# Substitutions in a nanobody against the molybdopterin synthase sulfur carrier subunit

Target, a bacterial molybdopterin synthase sulfur carrier subunit: MTVKVNISYFAWLRERAGVETEQFETSAQTPAQLWTELDARHDFNTERRHLKVAVNDAFSSWDASLADGDRIVFIPPVSGG

Starting nanobody, numbered sequentially rather than by an antibody scheme: DVQLVESGGGLVQAGGSLRLSCAASGFTLSNSYMYWGRQAPGKGREWVSGINVNKGRTAYASSVKGRFTISRDNAKNTLYLQMNNLKPEDTALYYCVKAKRGSDRYRYYNYTNDYWGQGTQVTVSS

Predicted structure:
Amino acid sequence: MTVKVNISYFAWLRERAGVETEQFETSAQTPAQLWTELDARHDFNTERRHLKVAVNDAFSSWDASLADGDRIVFIPPVSGG
Amino acid sequence: DVQLVESGGGLVQAGGSLRLSCAASGFTLSNSYMYWGRQAPGKGREWVSGINVNKGRTAYASSVKGRFTISRDNAKNTLYLQMNNLKPEDTALYYCVKAKRGSDRYRYYNYTNDYWGQGTQVTVSS
Repeated sequence: MTVKVNISYFAWLRERAGVETEQFETSAQTPAQLWTELDARHDFNTERRHLKVAVNDAFSSWDASLADGDRIVFIPPVSGG
Repeated sequence: DVQLVESGGGLVQAGGSLRLSCAASGFTLSNSYMYWGRQAPGKGREWVSGINVNKGRTAYASSVKGRFTISRDNAKNTLYLQMNNLKPEDTALYYCVKAKRGSDRYRYYNYTNDYWGQGTQVTVSS
């Protein structure tokens, strides 16, 4: 079972990914599983515990269920500076 | 030009093992994110496992973690997938995939723009 999701990257995640947004077909069922796949692809080298995730403009748990057409945003930590 | 040729598929009983190989040409395999995808009959494509450019970091879908191991041999420009403890639900056409990078910055990215091989069939009987 796969879904197509729309992913937006900000800050250094965008620079590492090389794209601002991407439509991504995935068998991942949760944001946690999705992050595993994207981290491998883009070499973010960042554990999800250091990020927040938003789904459809609201903060989400990492274990939430993804649905087709969801808009996913990964939010890196704000720098201390 | 980029070419990806998968091999090593076959029929195997549940609990068995197979090793898939992907011979790459037209590029240096270690300079790209490489992954294995699979597609079961009547299903969409599923990401299975990837190996990153830097340091060869690996990642696995939860359905295969602990059973499958991705690796590469840079001297042979070859990607591998060792599949152990196979289950009937692992039955699929397995694809070697090279990620496309760089040129689509600030655009929508669709994974179907990656370079896909023709696939090698794995069939797991109960």

All structures and binding changes described here were computed, not measured.

1. The A99V+R107P mutant was predicted to bind far more weakly than the starting design, which remained the current lead. Both CDR3 positions had made only glancing contact, Ala99 with target Arg41 and Arg107 with target Val19, Glu20 and Thr21. The mutant could not be placed reliably on the target. Proline removes a backbone hydrogen-bond donor, but its effect could not be separated from that of the valine.

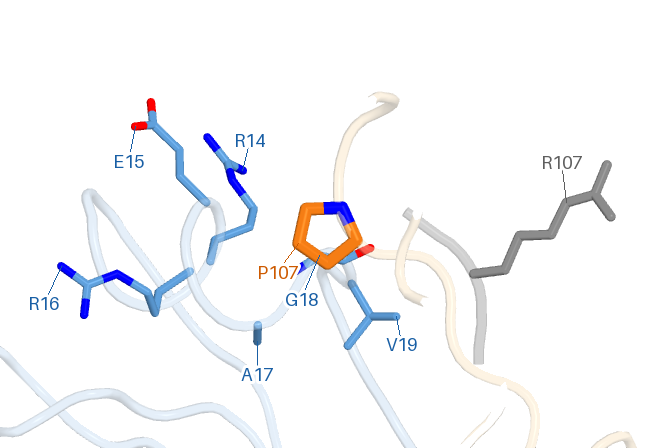
R107P laid onto the earlier design's pose, with the old side chain gray, the new one orange and target residues Arg14 to Val19 blue. Each close-up shows one of several predicted models, with close polar atoms joined by dashes; the text goes by what most predictions agree on, which may be fewer bonds.

2. Once Y108F was introduced, the modelled interaction was essentially unaltered, and the substitution was not kept. Tyr108 in CDR3 had brushed target Thr21, Glu22 and Gln23, whereas phenylalanine rested against Gln23. The hydroxyl appeared to contribute little.

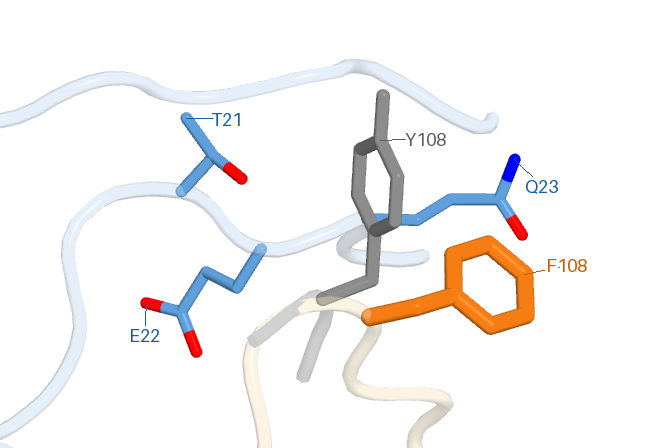
Y108F beside target Thr21, Glu22 and Gln23.

3. Between Y33K+A99Q and the current lead, predicted binding heavily favored the lead. Tyr33 in CDR1 had lain against Ala40 and Arg41 of a target helix, with binder Ala99 near the same arginine. No dependable complex emerged. Replacing an aromatic face with a positive charge beside Arg41 was a plausible cause, although the glutamine may have contributed.

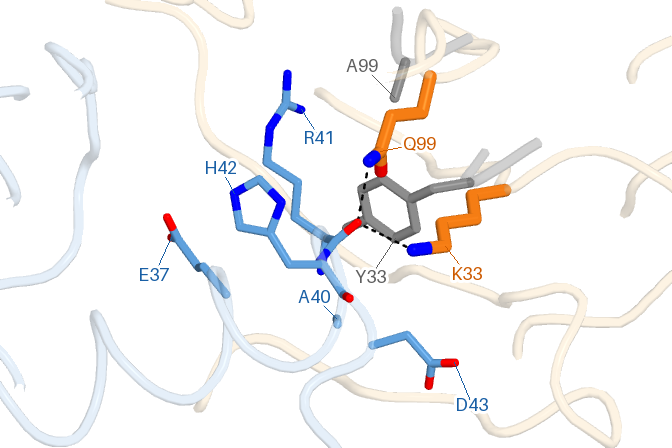
Y33K+A99Q with target Glu37, Ala40, Arg41, His42 and Asp43.

4. The Y33M+D104V+Y108N+Y111N mutant was expected to bind much less well than the current lead. It removed the Tyr33 ring from the target helix and the CDR3 Tyr111 side chain from target Glu25, where that residue had packed and hydrogen-bonded. Binder Asp104 and Tyr108 had been peripheral. The mutant's placement was uncertain, so lost aromatic packing was only a possible explanation.

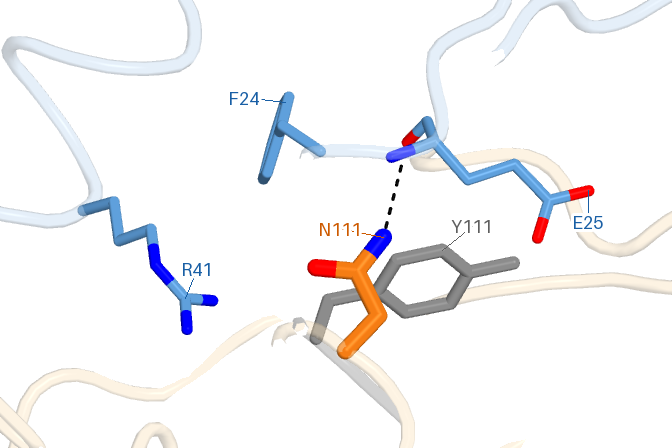
Y111N with target Phe24, Glu25 and Arg41.

5. With R105Y+R107K+N110Y+D114E in CDR3, the computed interaction weakened sharply and no clear binding mode remained. Of the original residues, only Asp114 had made a firm contact, a salt bridge to target Arg41. Glutamate keeps the charge but reaches farther, which may have spoiled the geometry. The two added rings could equally have disturbed the loop.

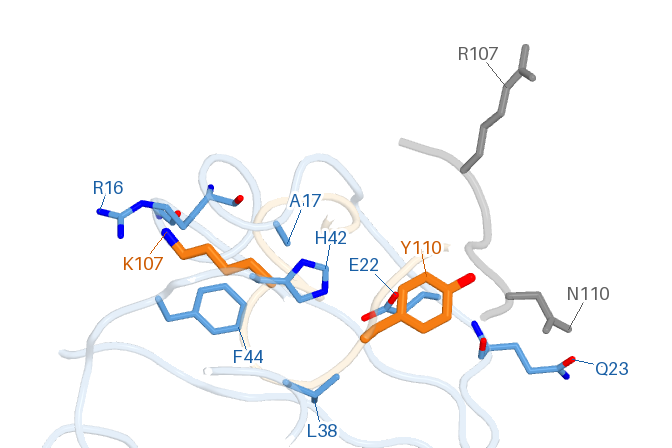
N110Y+R107K laid onto the earlier design's pose, among target residues including Trp12, Arg16, Glu22 and Gln23.

6. Set against the current lead, A99V alone was at a large predicted disadvantage and gave no trustworthy complex. Valine was therefore enough to cause a loss like that of mutant 1. Alanine's faint contact with target Arg41 did not explain this. A β-branched, nonpolar side chain may have fitted poorly at the base of CDR3, next to that charge.

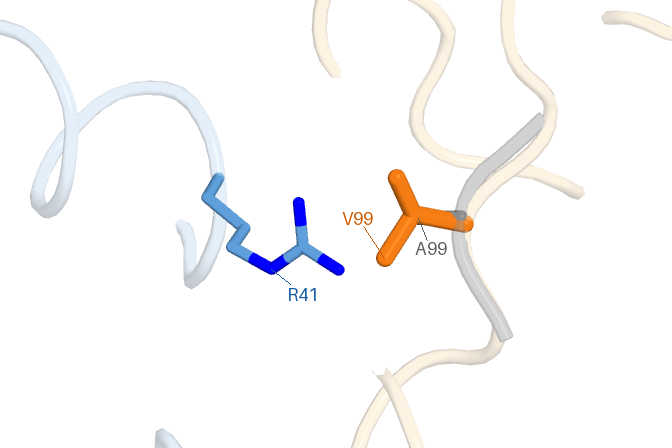
A99V laid onto the earlier design's pose, beside target Arg41.

7. The R57Y mutant was predicted to bind far more weakly than the current lead. Arg57 in CDR2 had formed salt bridges with target Asp39 and Asp43 and leaned on Asn45, and the mutant found no settled position. A bulky, neutral ring presumably made a poor partner for this acidic patch.

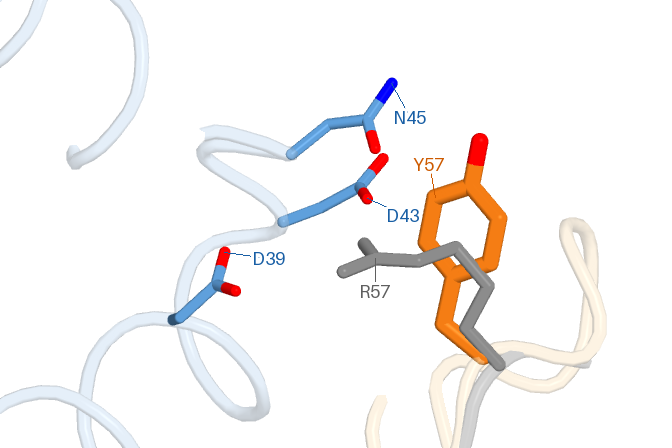
R57Y laid onto the earlier design's pose, with target Asp39, Asp43 and Asn45.

8. After Y106V, the modelled interaction persisted at about the same strength, and the current lead was retained. Tyr106 in CDR3 had grazed target Val19, and valine merely grazed Thr21. The ring seemed dispensable at such a lightly engaged position.

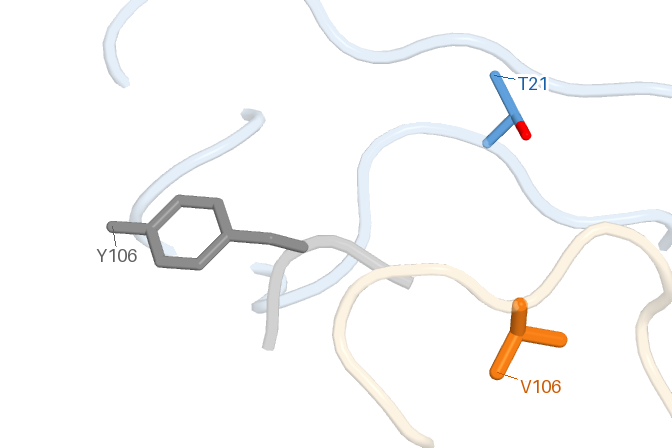
Y106V near target Thr21, with the old binder laid onto the new pose.

9. For R57K+Y109V+Y111F+D114T, the computed comparison went to the current lead by a wide margin. Tyr109 in CDR3 had paired its backbone with target Gln23, packed against Glu22 and Arg41, and hydrogen-bonded to Arg41. The other substitutions altered the binder's partners for target Asp39, Asp43, Glu25 and Arg41. With so many contacts disturbed and no reliable structure, no single substitution could be blamed.

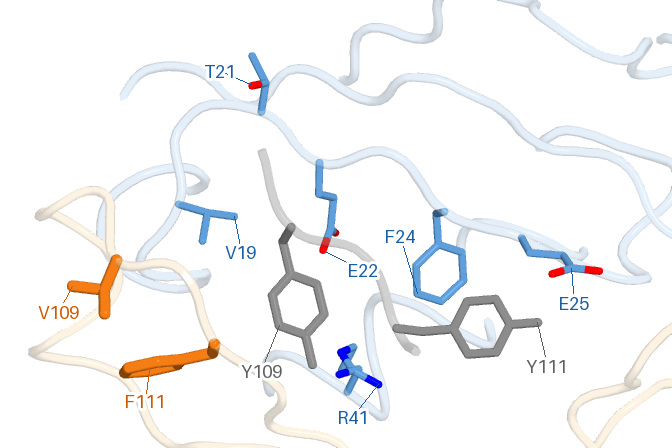
Y109V+Y111F laid onto the earlier design's pose, with target residues including Glu22, Phe24, Glu25 and Arg41.

10. Much weaker binding than the current lead's was expected of Y33Q+R105Q+Y106K+R107Y, whose orientation on the target was unresolved. Binder residues 105 to 107 had only skimmed the target around Val19. Loss of the Tyr33 ring from target Ala40 and Arg41 was again suspect, but again not isolated.

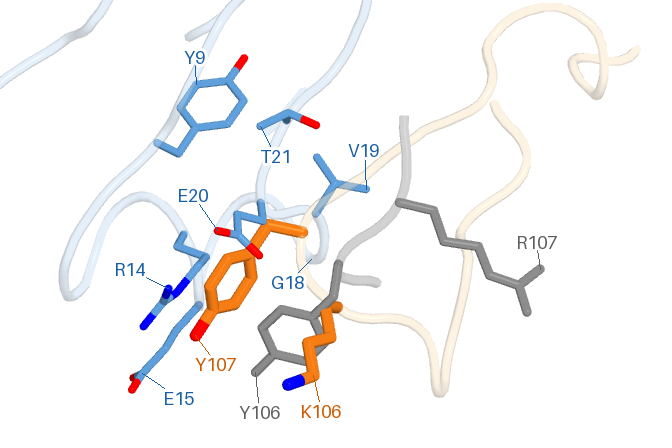
R107Y+Y106K laid onto the earlier design's pose, with target residues including Arg14, Glu15 and Gly18 to Thr21.

11. Once Y35K+A59S+D104N+Y106G was introduced, predicted binding fell steeply and no credible complex formed. The old contacts were all marginal and did not account for this: Tyr35 with target Arg41, Ala59 with the same helix, and Asp104 and Tyr106 with target Val19. The new lysine may have repelled Arg41, or the glycine may have loosened CDR3.

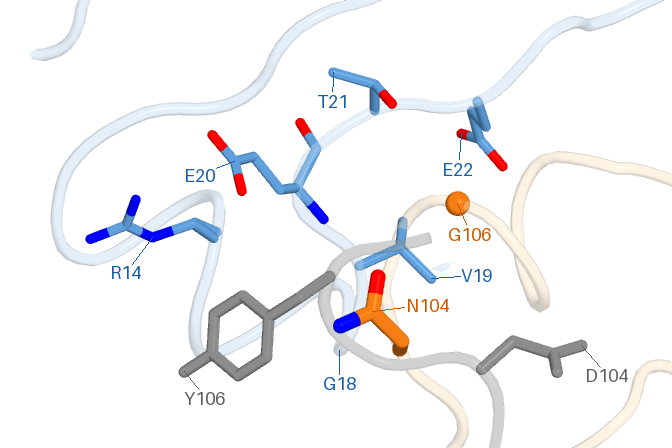
Y106G+D104N laid onto the earlier design's pose, with target Arg14 and Gly18 to Glu22.

12. Between R105K+Y108I and the current lead, predicted binding favored the mutant, and both substitutions were carried forward. Position 105 traded a light touch on target Val19 for one on Thr21, while Ile108 settled against target Gln23, which tyrosine had only brushed. The backbones of binder Trp47 and Tyr111 gained hydrogen bonds to target Ser27 and Glu25, respectively. Phe108 had also packed against Gln23 without benefit, so better overall seating seemed a likelier cause than that contact alone.

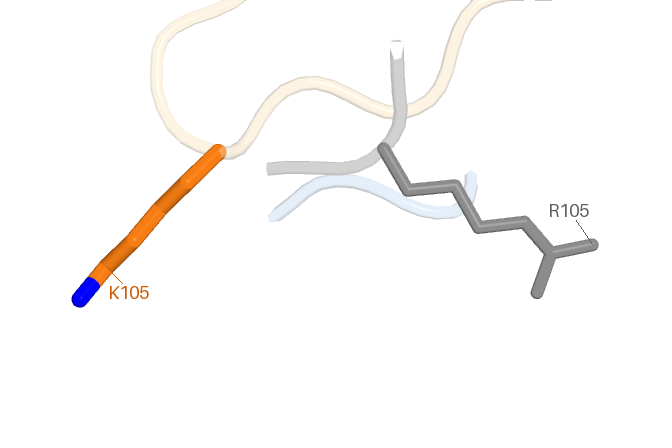
R105K with the old binder laid onto the new pose and no target residue close enough to be drawn.

13. The K55R+R57N+A99E+D104G mutant was predicted to bind more strongly than the current lead and replaced it. Glu99 packed against target Arg41 and formed a salt bridge that neither alanine nor valine could offer. Asn57 gave up the arginine's salt bridges but hydrogen-bonded to target Asp43, so a positive charge was not essential there in this combination. Position 55 still made no steady contact, Gly104 stayed peripheral, and binder Tyr111 gained packing against target Glu37. The new ion pair was the most plausible benefit, although it was not tested alone.

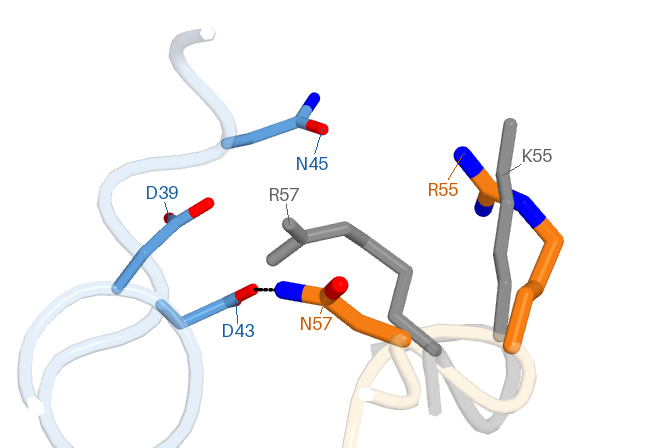
R57N+K55R with target Asp39, Asp43 and Asn45.

14. With Y109R+Y111M, the modelled interaction weakened greatly, and the pair was not kept. Like the tyrosine in the current lead, Arg109 paired its backbone with target Gln23 and Glu25 and lay against Phe24 and Arg41, but it brought a like charge to Arg41 in place of a hydrogen bond. Met111 kept only the backbone bond to target Glu25, losing packing against Thr2, Glu25, Thr26 and Glu37 and hydrogen bonds to Ser27 and Glu37. Both the repulsion and the lost contacts probably mattered.

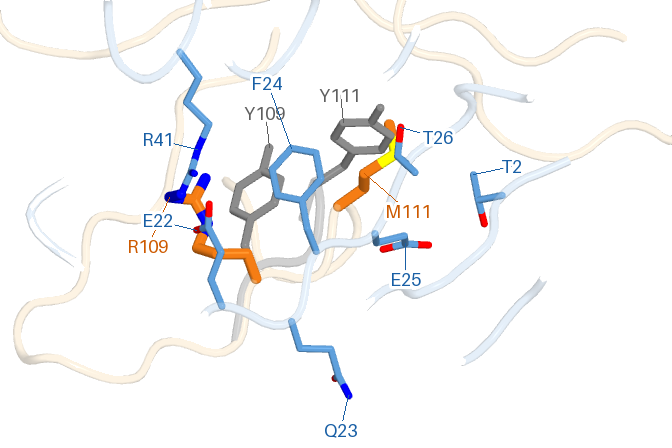
Y109R+Y111M with target Thr2, Glu22 to Thr26 and Arg41.

15. Compared with N54G, the current lead held a large predicted advantage. Asn54 in CDR2 had packed against and hydrogen-bonded to target Asp43, whereas glycine made no lasting contact. Binder Asn52 also lost its hydrogen bonds to the backbone of target Ala40 and Arg41. Binder Arg55 gained a salt bridge to Asp43 but came close to the like charge of target Arg16. Asn54 thus appeared both to engage the target and to hold its own loop in shape.

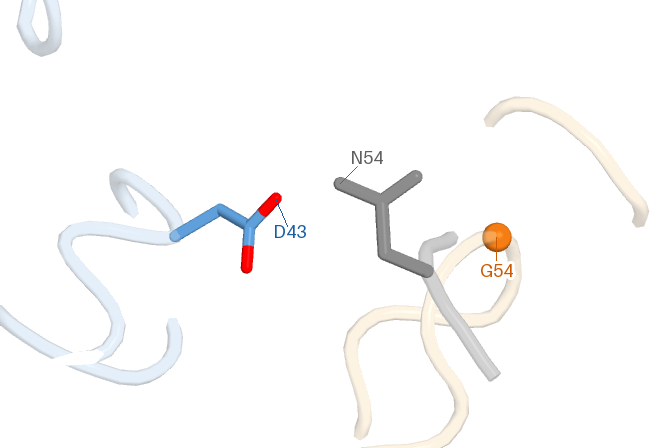
N54G beside target Asp43.

16. The Y33L+N54H+R101N+Y111H mutant was expected to bind far more weakly than the current lead and could not be positioned with confidence. Binder Arg101 had been marginal, but Tyr33 had covered the target helix, Asn54 had held target Asp43, and Tyr111 had reached both target Ser27 and Glu37. Histidine may have been too short at 111 or too bulky at 54, though the individual effects remained unknown.

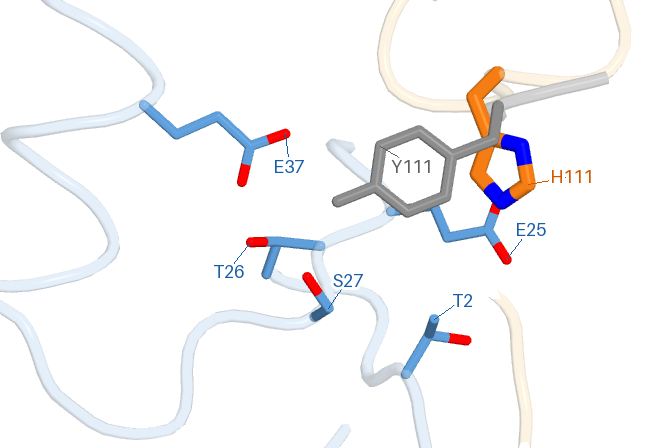
Y111H laid onto the earlier design's pose, with target Thr2, Glu25, Thr26, Ser27 and Glu37.

17. Once Y109F was introduced, the predicted interaction strengthened, and the mutant became the current lead. Phenylalanine preserved the backbone pairing with target Gln23 and Glu25 and the packing against Phe24 and Arg41, losing only the hydrogen bond to Arg41. These contacts did not explain the gain. With Arg41 already paired to binder Glu99 and Asp114, the hydroxyl may not have repaid the cost of shedding water.

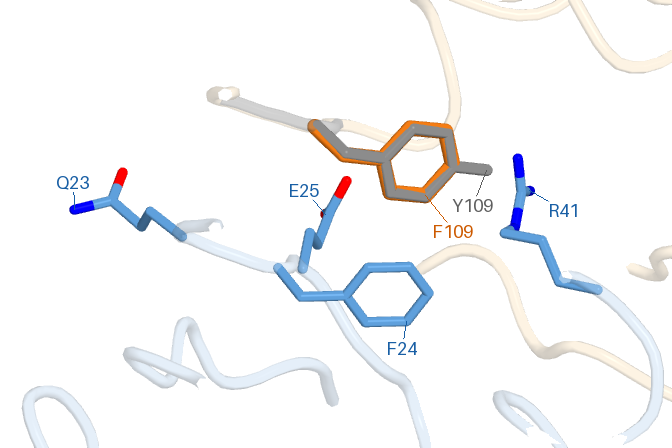
Y109F with target Gln23, Phe24, Glu25 and Arg41.

The best design overall carried K55R+R57N+A99E+D104G+R105K+Y108I+Y109F. It was predicted to bind far better than the starting nanobody, through a confidently modelled interface.

Final sequence: DVQLVESGGGLVQAGGSLRLSCAASGFTLSNSYMYWGRQAPGKGREWVSGINVNRGNTAYASSVKGRFTISRDNAKNTLYLQMNNLKPEDTALYYCVKEKRGSGKYRIFNYTNDYWGQGTQVTVSS

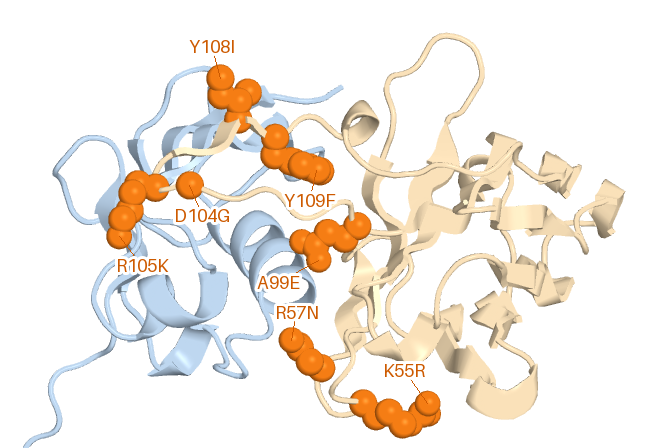
The final complex, with the target pale blue, the binder pale orange and the side chains that differ from the start as orange spheres.

The predictions favored a binder that surrounded target Arg41 with carboxylates at positions 99 and 114, aromatic rings at 33 and 109, and a hydrogen bond from Tyr35. At 109, phenylalanine was preferred to tyrosine. They also favored a CDR3 that paired its backbone with the target's Glu20 to Glu25 stretch through residues 105, 107 and 109, with basic side chains at 105 and 107 meeting target Glu20 and Glu22. Binder Tyr111 linked that strand to the helix by packing and hydrogen bonds, while framework Glu46, Trp47 and Ser62 extended the contact surface. In CDR2, the small amides of Asn52, Asn54 and Asn57 suited target Asp43 and the neighboring backbone. Positions 106 and 108 tolerated the hydrophobic replacements valine and phenylalanine, respectively, and the best design carried isoleucine at 108.

The clearest predicted liabilities in the binder were valine at 99, tyrosine at 57 and glycine at 54. Combined substitutions argued, less directly, against placing a positive charge beside target Arg41 or giving up the six-membered rings at 33, 109 and 111.